# Fitting a nanobody to a putative endonuclease

How can a binder satisfy a surface that mixes greasy side chains, opposite charges and exposed backbone? This site on a putative endonuclease from Bacteroidota has all three, and polar groups buried by binding need partners to replace the water they lose. All structures and binding outcomes here are computed rather than measured.

Target sequence: MENSKFYVYILYSVTVDKFYIGYTSNLEERIIRHNQKSKGFTGQFNDWELKYHEVFSSKHEAMTREKQIKNWKSRTKILELINKI

Starting nanobody: EVQLVESGGGVVQPGGSLRLSCAASGFTFSLYSMYWYRQAAGIERELIAAINLVGRGNYVDSVKGRFTISRDNSENTMYLQMNSLRAEDTGLYYCARSPRLLLVAGGIKVLYSWGQGTLVTVSS

Here is the predicted structure of the unmutated complex.
Amino acid sequence: MENSKFYVYILYSVTVDKFYIGYTSNLEERIIRHNQKSKGFTGQFNDWELKYHEVFSSKHEAMTREKQIKNWKSRTKILELINKI
Amino acid sequence: EVQLVESGGGVVQPGGSLRLSCAASGFTFSLYSMYWYRQAAGIERELIAAINLVGRGNYVDSVKGRFTISRDNSENTMYLQMNSLRAEDTGLYYCARSPRLLLVAGGIKVLYSWGQGTLVTVSS
Repeated sequence: MENSKFYVYILYSVTVDKFYIGYTSNLEERIIRHNQKSKGFTGQFNDWELKYHEVFSSKHEAMTREKQIKNWKSRTKILELINKI
Repeated sequence: EVQLVESGGGVVQPGGSLRLSCAASGFTFSLYSMYWYRQAAGIERELIAAINLVGRGNYVDSVKGRFTISRDNSENTMYLQMNSLRAEDTGLYYCARSPRLLLVAGGIKVLYSWGQGTLVTVSS
């Protein structure tokens, strides 16, 4: 059961003021990898932090959701999701 | 509750050194980037150094090569080693975790959890 979990996640970087949306089967490991890259979205330093995630039992569902969120191209919609009322 | 307690500030001569500490509680320290800000009199707080969750640091140009940020996840503590201190380094030093982000009129509001800060005075 737990081995079938897939995650859609949203990261935020304070230093570049940007969101990143992705999916993974191992959330903790992936967040670490985002912060270990020698070159990130804007260069050398990465300070990515998890702000939101959703859990799925299917990789396809996670991939579909990730694309949906990416296609918003809207900081406002991302923040509404992160701060769900 | 997020709590951050800065310490290690003091009075030092130009060219001197200080080591600041930031004791953290109320969150899983190892999963967060941590930040040092400083505030000189009459000026807004400015970001001066950041350390990500894997221990890599980044600095603004004015402190690069003189300051070193580090963290000890087993002690929930972040450090700032300050060498070759100058008069312009005088101010209150605050540590911070990544802020909450809220939508407000005019954009995104960035909400920090601040401690009391620790005072660094560099004077001859």

Numbering is sequential along each chain, not by an antibody scheme. Every candidate makes substitutions in the current lead, which is initially the starting nanobody.

## Arg56 to Gln and Leu101 to Val

Q: A quick check on Arg56 to Gln with Leu101 to Val: gain, loss or wash?

A: A predicted loss. In the current lead, CDR2 Arg56 hydrogen-bonds to the backbone of target Gln36 and Lys37, while CDR3 Leu101 rests against target Tyr12, Phe19 and Leu79. The candidate cannot be placed reliably, and this pair alone cannot show which substitution is responsible. Neither is kept.

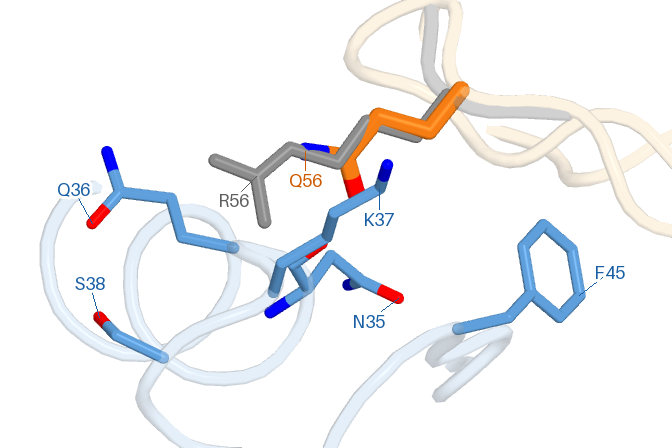
Binder Arg56 (gray) to Gln (orange), with target Asn35, Gln36, Lys37, Ser38 and Phe45 in blue. Here and below, any dashes link polar atoms that lie close in one sampled model; the discussion ignores those that don't recur across predictions.

## Tyr35 to Phe and Asn58 to Val

Q: What do Tyr35 to Phe and Asn58 to Val do to affinity?

A: They reduce predicted affinity and are dropped. CDR1 Tyr35 touches target Val14 and hydrogen-bonds to target Asp47, while CDR2 Asn58 lies against target Phe45. Phenylalanine lacks tyrosine's hydroxyl, a plausible cost, but the new pose is uncertain and the valine may contribute.

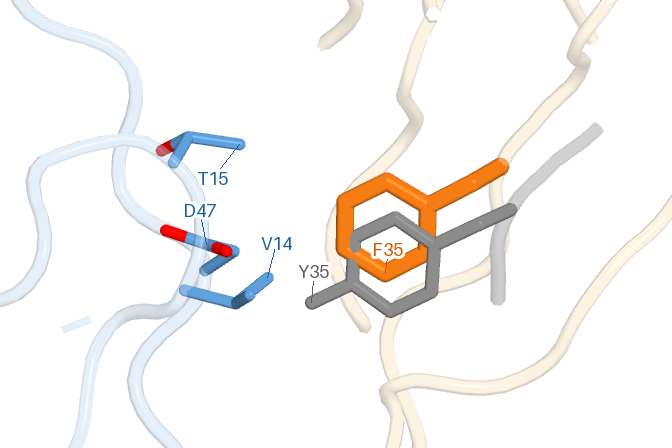
Binder Tyr35 to Phe, with target Val14, Thr15 and Asp47.

## Ser98 to Lys

Q: How does Ser98 to Lys affect affinity?

A: It has no discernible predicted effect. CDR3 Ser98 hydrogen-bonds to target Glu49. Lysine still touches that glutamate but forms neither the hydrogen bond nor a salt bridge, so a nearby opposite charge is no guarantee of a gain. Serine stays.

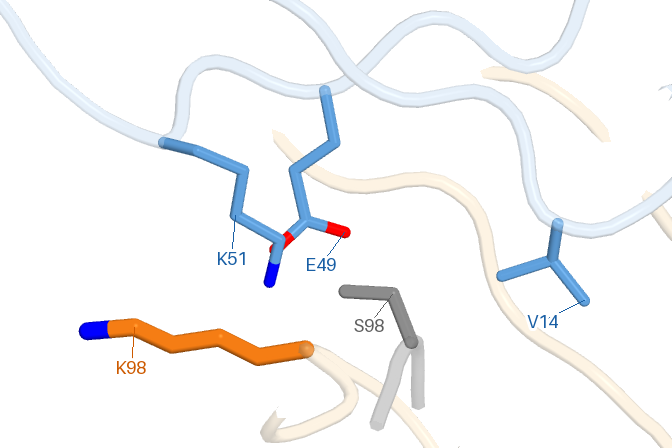
Binder Ser98 to Lys, with target Val14, Glu49 and Lys51.

## Leu101 to Val

Q: Is the Leu101 to Val candidate going to bind worse?

A: Yes, it is predicted to, so leucine stays. Binder Leu101 meets the hydrophobic patch of target Tyr12, Phe19 and Leu79, and its backbone hydrogen-bonds to target Asn83. Valine gives no dependable pose; being shorter and branched nearer the backbone, it may not reach the patch. This substitution could account for the earlier loss alongside Arg56 to Gln.

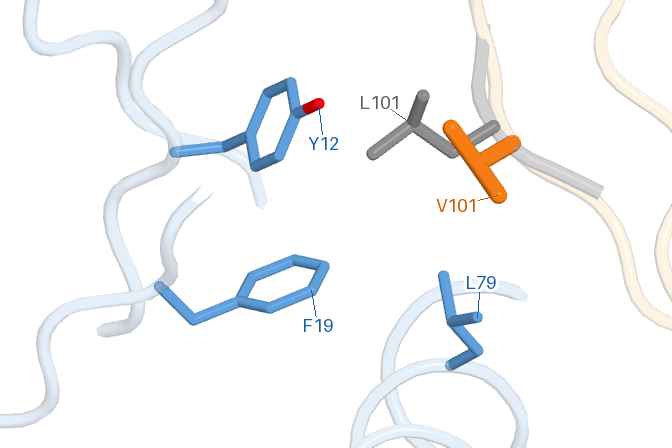
Binder Leu101 to Val, with target Tyr12, Phe19 and Leu79.

## Ser33 to Asp and Leu102 to Glu

Q: What consequence do Ser33 to Asp and Leu102 to Glu have for binding?

A: Predicted binding becomes much weaker, and both are discarded. The backbone of CDR1 Ser33 hydrogen-bonds to target Glu49, whereas CDR3 Leu102 only grazes target Asn83. A larger, charged group may fit poorly in serine's place, but with two substitutions and no reliable pose, the cause is unresolved.

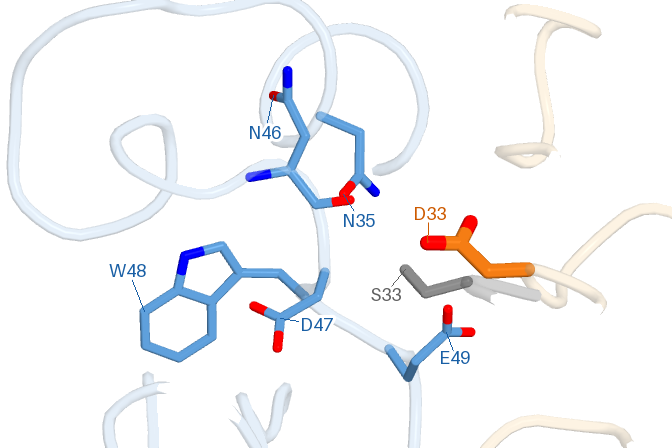
Binder Ser33 to Asp, with target Asn35, Asn46, Asp47, Trp48 and Glu49.

## Tyr35 to Met

Q: Any binding penalty from Tyr35 to Met?

A: Yes, a predicted penalty, so tyrosine remains. Methionine is hydrophobic, but it has neither a flat ring to set against target Val14 nor a hydroxyl for target Asp47. Its placement is uncertain, though the result suggests that greasiness alone is insufficient here.

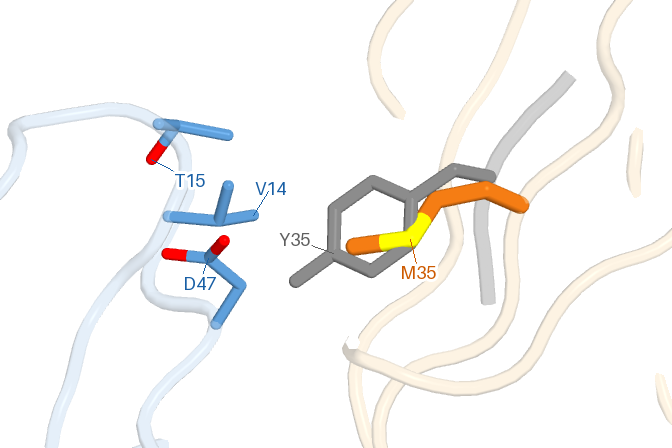
Binder Tyr35 to Met, with target Val14, Thr15 and Asp47.

## Arg56 to Asn

Q: Is Arg56 to Asn a gain, a loss or a wash?

A: A predicted wash. The shorter asparagine gives up arginine's hydrogen bonds to the backbone of target Gln36 and Lys37 and merely brushes target Asn35 and Phe45. Those bonds apparently add little, perhaps because water serves equally well. The current lead is unchanged.

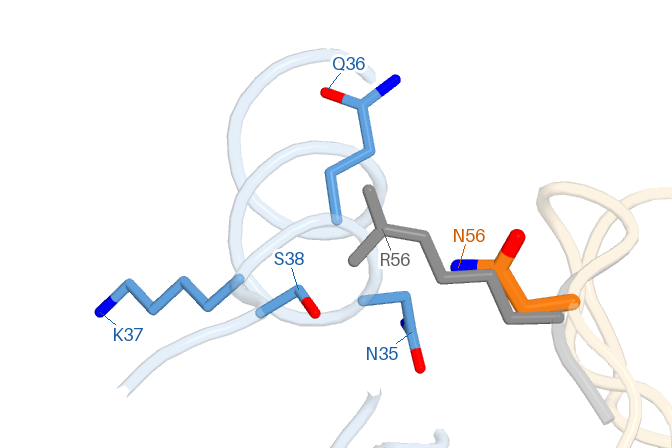
Binder Arg56 to Asn, with target Asn35, Gln36, Lys37 and Ser38.

## Ser33 to Glu and Val54 to Ile

Q: What happens to affinity with Ser33 to Glu and Val54 to Ile?

A: Predicted affinity falls sharply, and neither is kept. Binder Ser33 sits by target Glu49, and CDR2 Val54 leans on the target helix at Ile32, Asn35 and Gln36. Both replacements add bulk where the proteins already meet, and glutamate adds charge. Either could disturb the fit, and no trustworthy pose emerges to distinguish them.

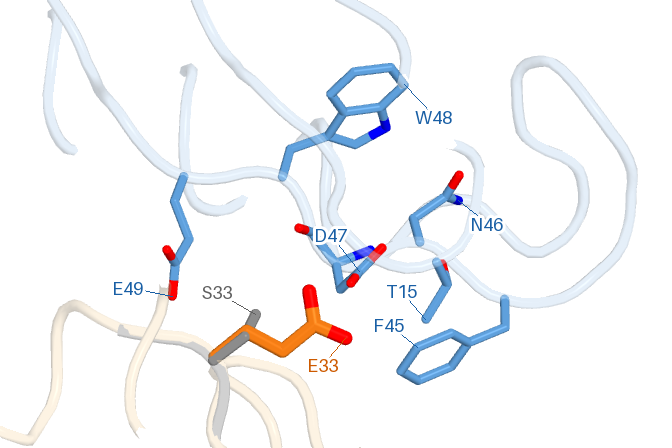
Binder Ser33 to Glu, overlaid on the earlier design's pose, with target Phe45 through Glu49.

## Arg56 to Asn and Ser98 to Ala

Q: What is the effect on affinity of Arg56 to Asn with Ser98 to Ala?

A: None is discernible in the prediction. Binder Asn56 touches target Lys37, and binder Ala98 skims target Val14 and Glu49. Both positions lose their hydrogen bonds, while binder Val54 and Ile108 part from target Gln36 and Arg75, respectively. These contacts seem dispensable, but without a gain the current lead stands.

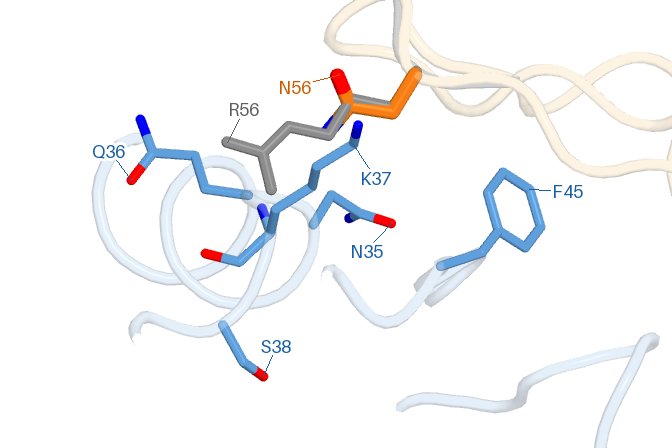
Binder Arg56 to Asn, with target Asn35, Gln36, Lys37, Ser38 and Phe45.

## Tyr32 to Arg

Q: Will the Tyr32 to Arg candidate bind worse?

A: No, it is predicted to bind better and becomes the current lead. CDR1 Tyr32 simply lies against target Glu49; arginine keeps that contact and adds a salt bridge. The charge pairing probably outweighs two apparent costs: arginine approaches the positive target Lys51, and binder Ser98 loses its close packing with Glu49.

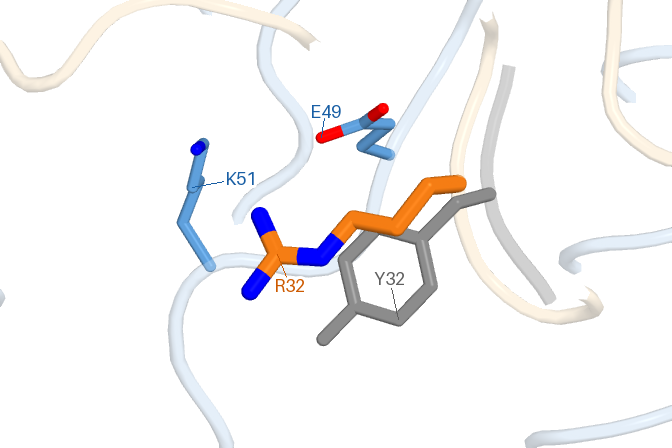
Binder Tyr32 to Arg, with target Glu49 and Lys51.

## Ser33 to Lys and Val54 to Glu

Q: What do Ser33 to Lys and Val54 to Glu mean for binding?

A: Computed binding becomes much weaker, and both are rejected. Binder Ser33 fits closely against target Glu49, so lysine may be too large despite its complementary charge. Glutamate replaces a valine that touches hydrophobic target Ile32, another possible cost. The candidate has no well-defined pose, and neither explanation is isolated.

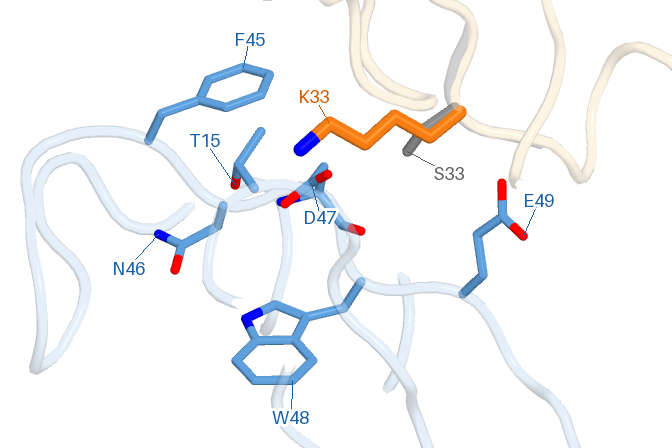
Binder Ser33 to Lys, overlaid on the earlier design's pose, with target Phe45 through Glu49.

## Asn52 to Val

Q: Does Asn52 to Val carry a binding penalty?

A: Yes, a large predicted one, so asparagine stays. CDR2 Asn52 hydrogen-bonds to the backbone of target Asn35 and Asn46, bridging a helix and a loop, and touches target Phe45 and Asp47. The candidate cannot be confidently positioned. Valine's side chain cannot hydrogen-bond and would probably leave those backbone groups covered but unpartnered.

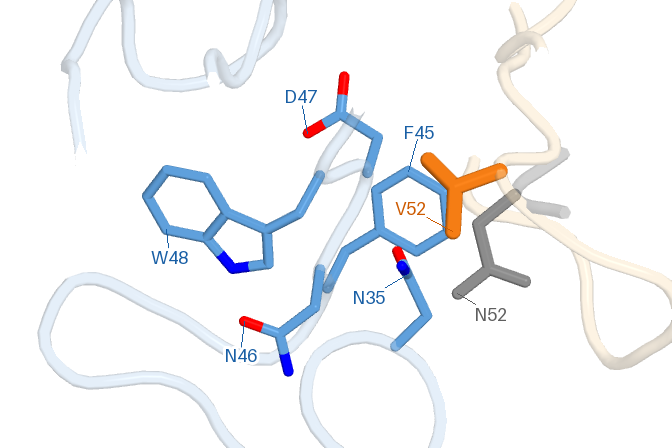
Binder Asn52 to Val, overlaid on the earlier design's pose, with target Asn35 and Phe45 through Trp48.

## Asn58 to Gly and Ala105 to Gly

Q: Asn58 to Gly with Ala105 to Gly: gain, loss or wash?

A: A predicted gain, and both join the current lead. Binder Gly58 only grazes target Phe45, which asparagine rested against, and CDR3 position 105 has no consistent target contact before or after. Binder Ser33 also loses its backbone hydrogen bond to target Glu49, and binder Asn52 its contact with target Asp47. The contacts do not explain the gain, and neither glycine can be credited alone.

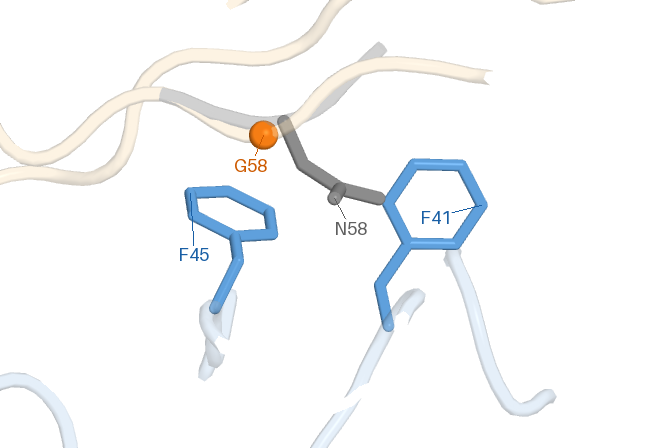
Binder Asn58 to Gly, with target Phe41 and Phe45.

## Tyr35 to Asn

Q: What does Tyr35 to Asn do to affinity?

A: It greatly reduces predicted affinity and is not kept. Asparagine can hydrogen-bond, but it is probably too short to reach target Asp47 or cover target Val14 as tyrosine does, though no reliable pose confirms this. Taken with the phenylalanine and methionine candidates, it suggests a need for both ring and hydroxyl.

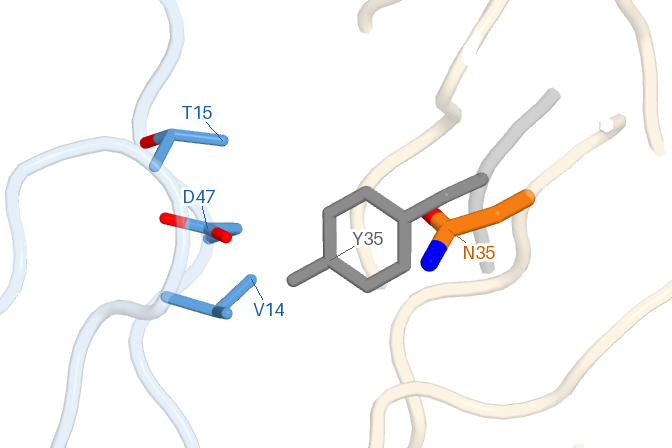
Binder Tyr35 to Asn, with target Val14, Thr15 and Asp47.

## Gly57 to Leu and Leu103 to Asn

Q: How do Gly57 to Leu and Leu103 to Asn affect affinity?

A: Modelled affinity decreases greatly, and both are dropped. CDR2 position 57 makes only glancing contact with target Phe45 either way. CDR3 Leu103 nestles against the target helix at Thr76, Leu79 and Glu80, whereas asparagine just brushes Leu79, Glu80 and Asn83. Lost hydrophobic packing is a likely cause, although replacing glycine could also strain CDR2.

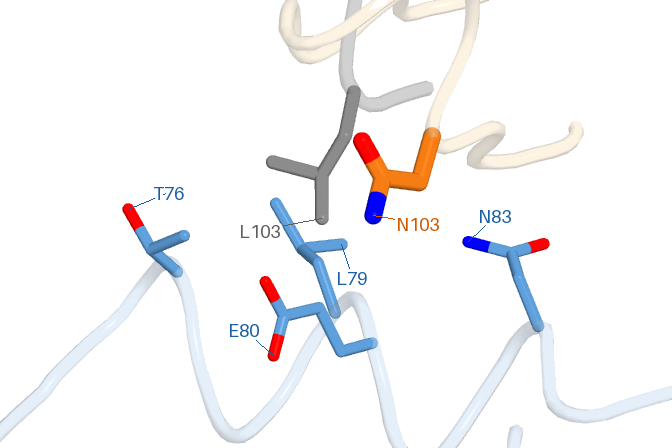
Binder Leu103 to Asn, with target Thr76, Leu79, Glu80 and Asn83.

## Pro99 to Ala

Q: Is the Pro99 to Ala candidate going to bind worse?

A: No, it is expected to bind better and becomes the current lead. CDR3 Pro99 touches target Val14, while alanine has no lasting target contact. Elsewhere, binder Ser33 regains its backbone hydrogen bond and packing with target Glu49, and binder Ile108 reaches target Tyr12. Binder Tyr35 and Leu103 lose packing with target Asp47 and Glu80, respectively. Removing proline's rigid ring may let the interface settle more favorably.

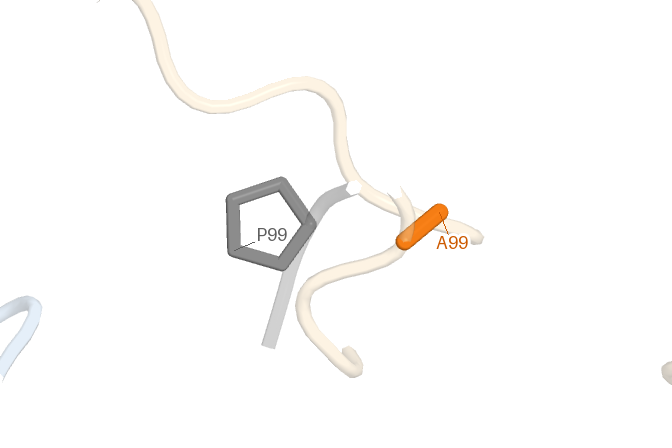
Binder Pro99 to Ala, with the old binder overlaid on the new pose and no target residue close enough to draw.

## What this target wants

The best design combines Tyr32 to Arg, Asn58 to Gly, Pro99 to Ala and Ala105 to Gly. It is predicted to bind far better than the start, with moderate confidence in its modelled interface.

Final nanobody: EVQLVESGGGVVQPGGSLRLSCAASGFTFSLRSMYWYRQAAGIERELIAAINLVGRGGYVDSVKGRFTISRDNSENTMYLQMNSLRAEDTGLYYCARSARLLLVGGGIKVLYSWGQGTLVTVSS

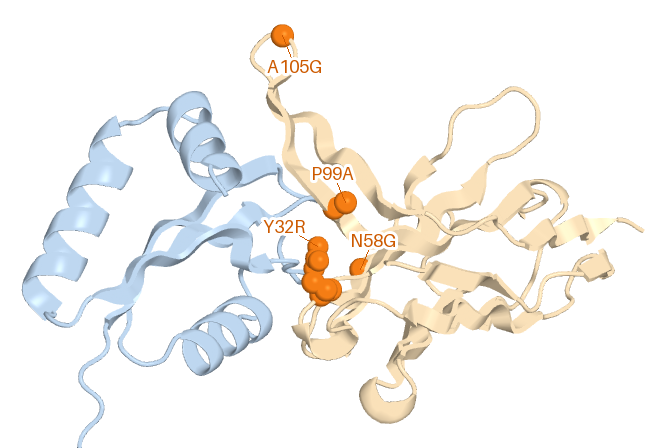
The final complex, with the target pale blue, the binder pale orange and side chains that differ from the start as orange spheres.

The predictions favor hydrophobic CDR3 side chains with enough reach: binder Leu101 and Ile108 against target Tyr12, Phe19 and Leu79, and binder Leu103 against target Thr76 and Leu79. On the polar surface, they favor Arg32 paired with target Glu49, the ring and hydroxyl of Tyr35 at target Val14 and Asp47, and the amide of Asn52 bonded to the target backbone.

Binder positions 56 and 98 tolerate losing their hydrogen bonds. Alanine at 99 and the glycine pair at 58 and 105 are favored despite little direct contact, possibly through loop shape.

The predictions argue against shortening Leu101 or replacing Tyr35 or Asn52. They also favor keeping binder position 33 small and neutral and positions 54 and 103 hydrophobic, although that evidence comes only from paired substitutions.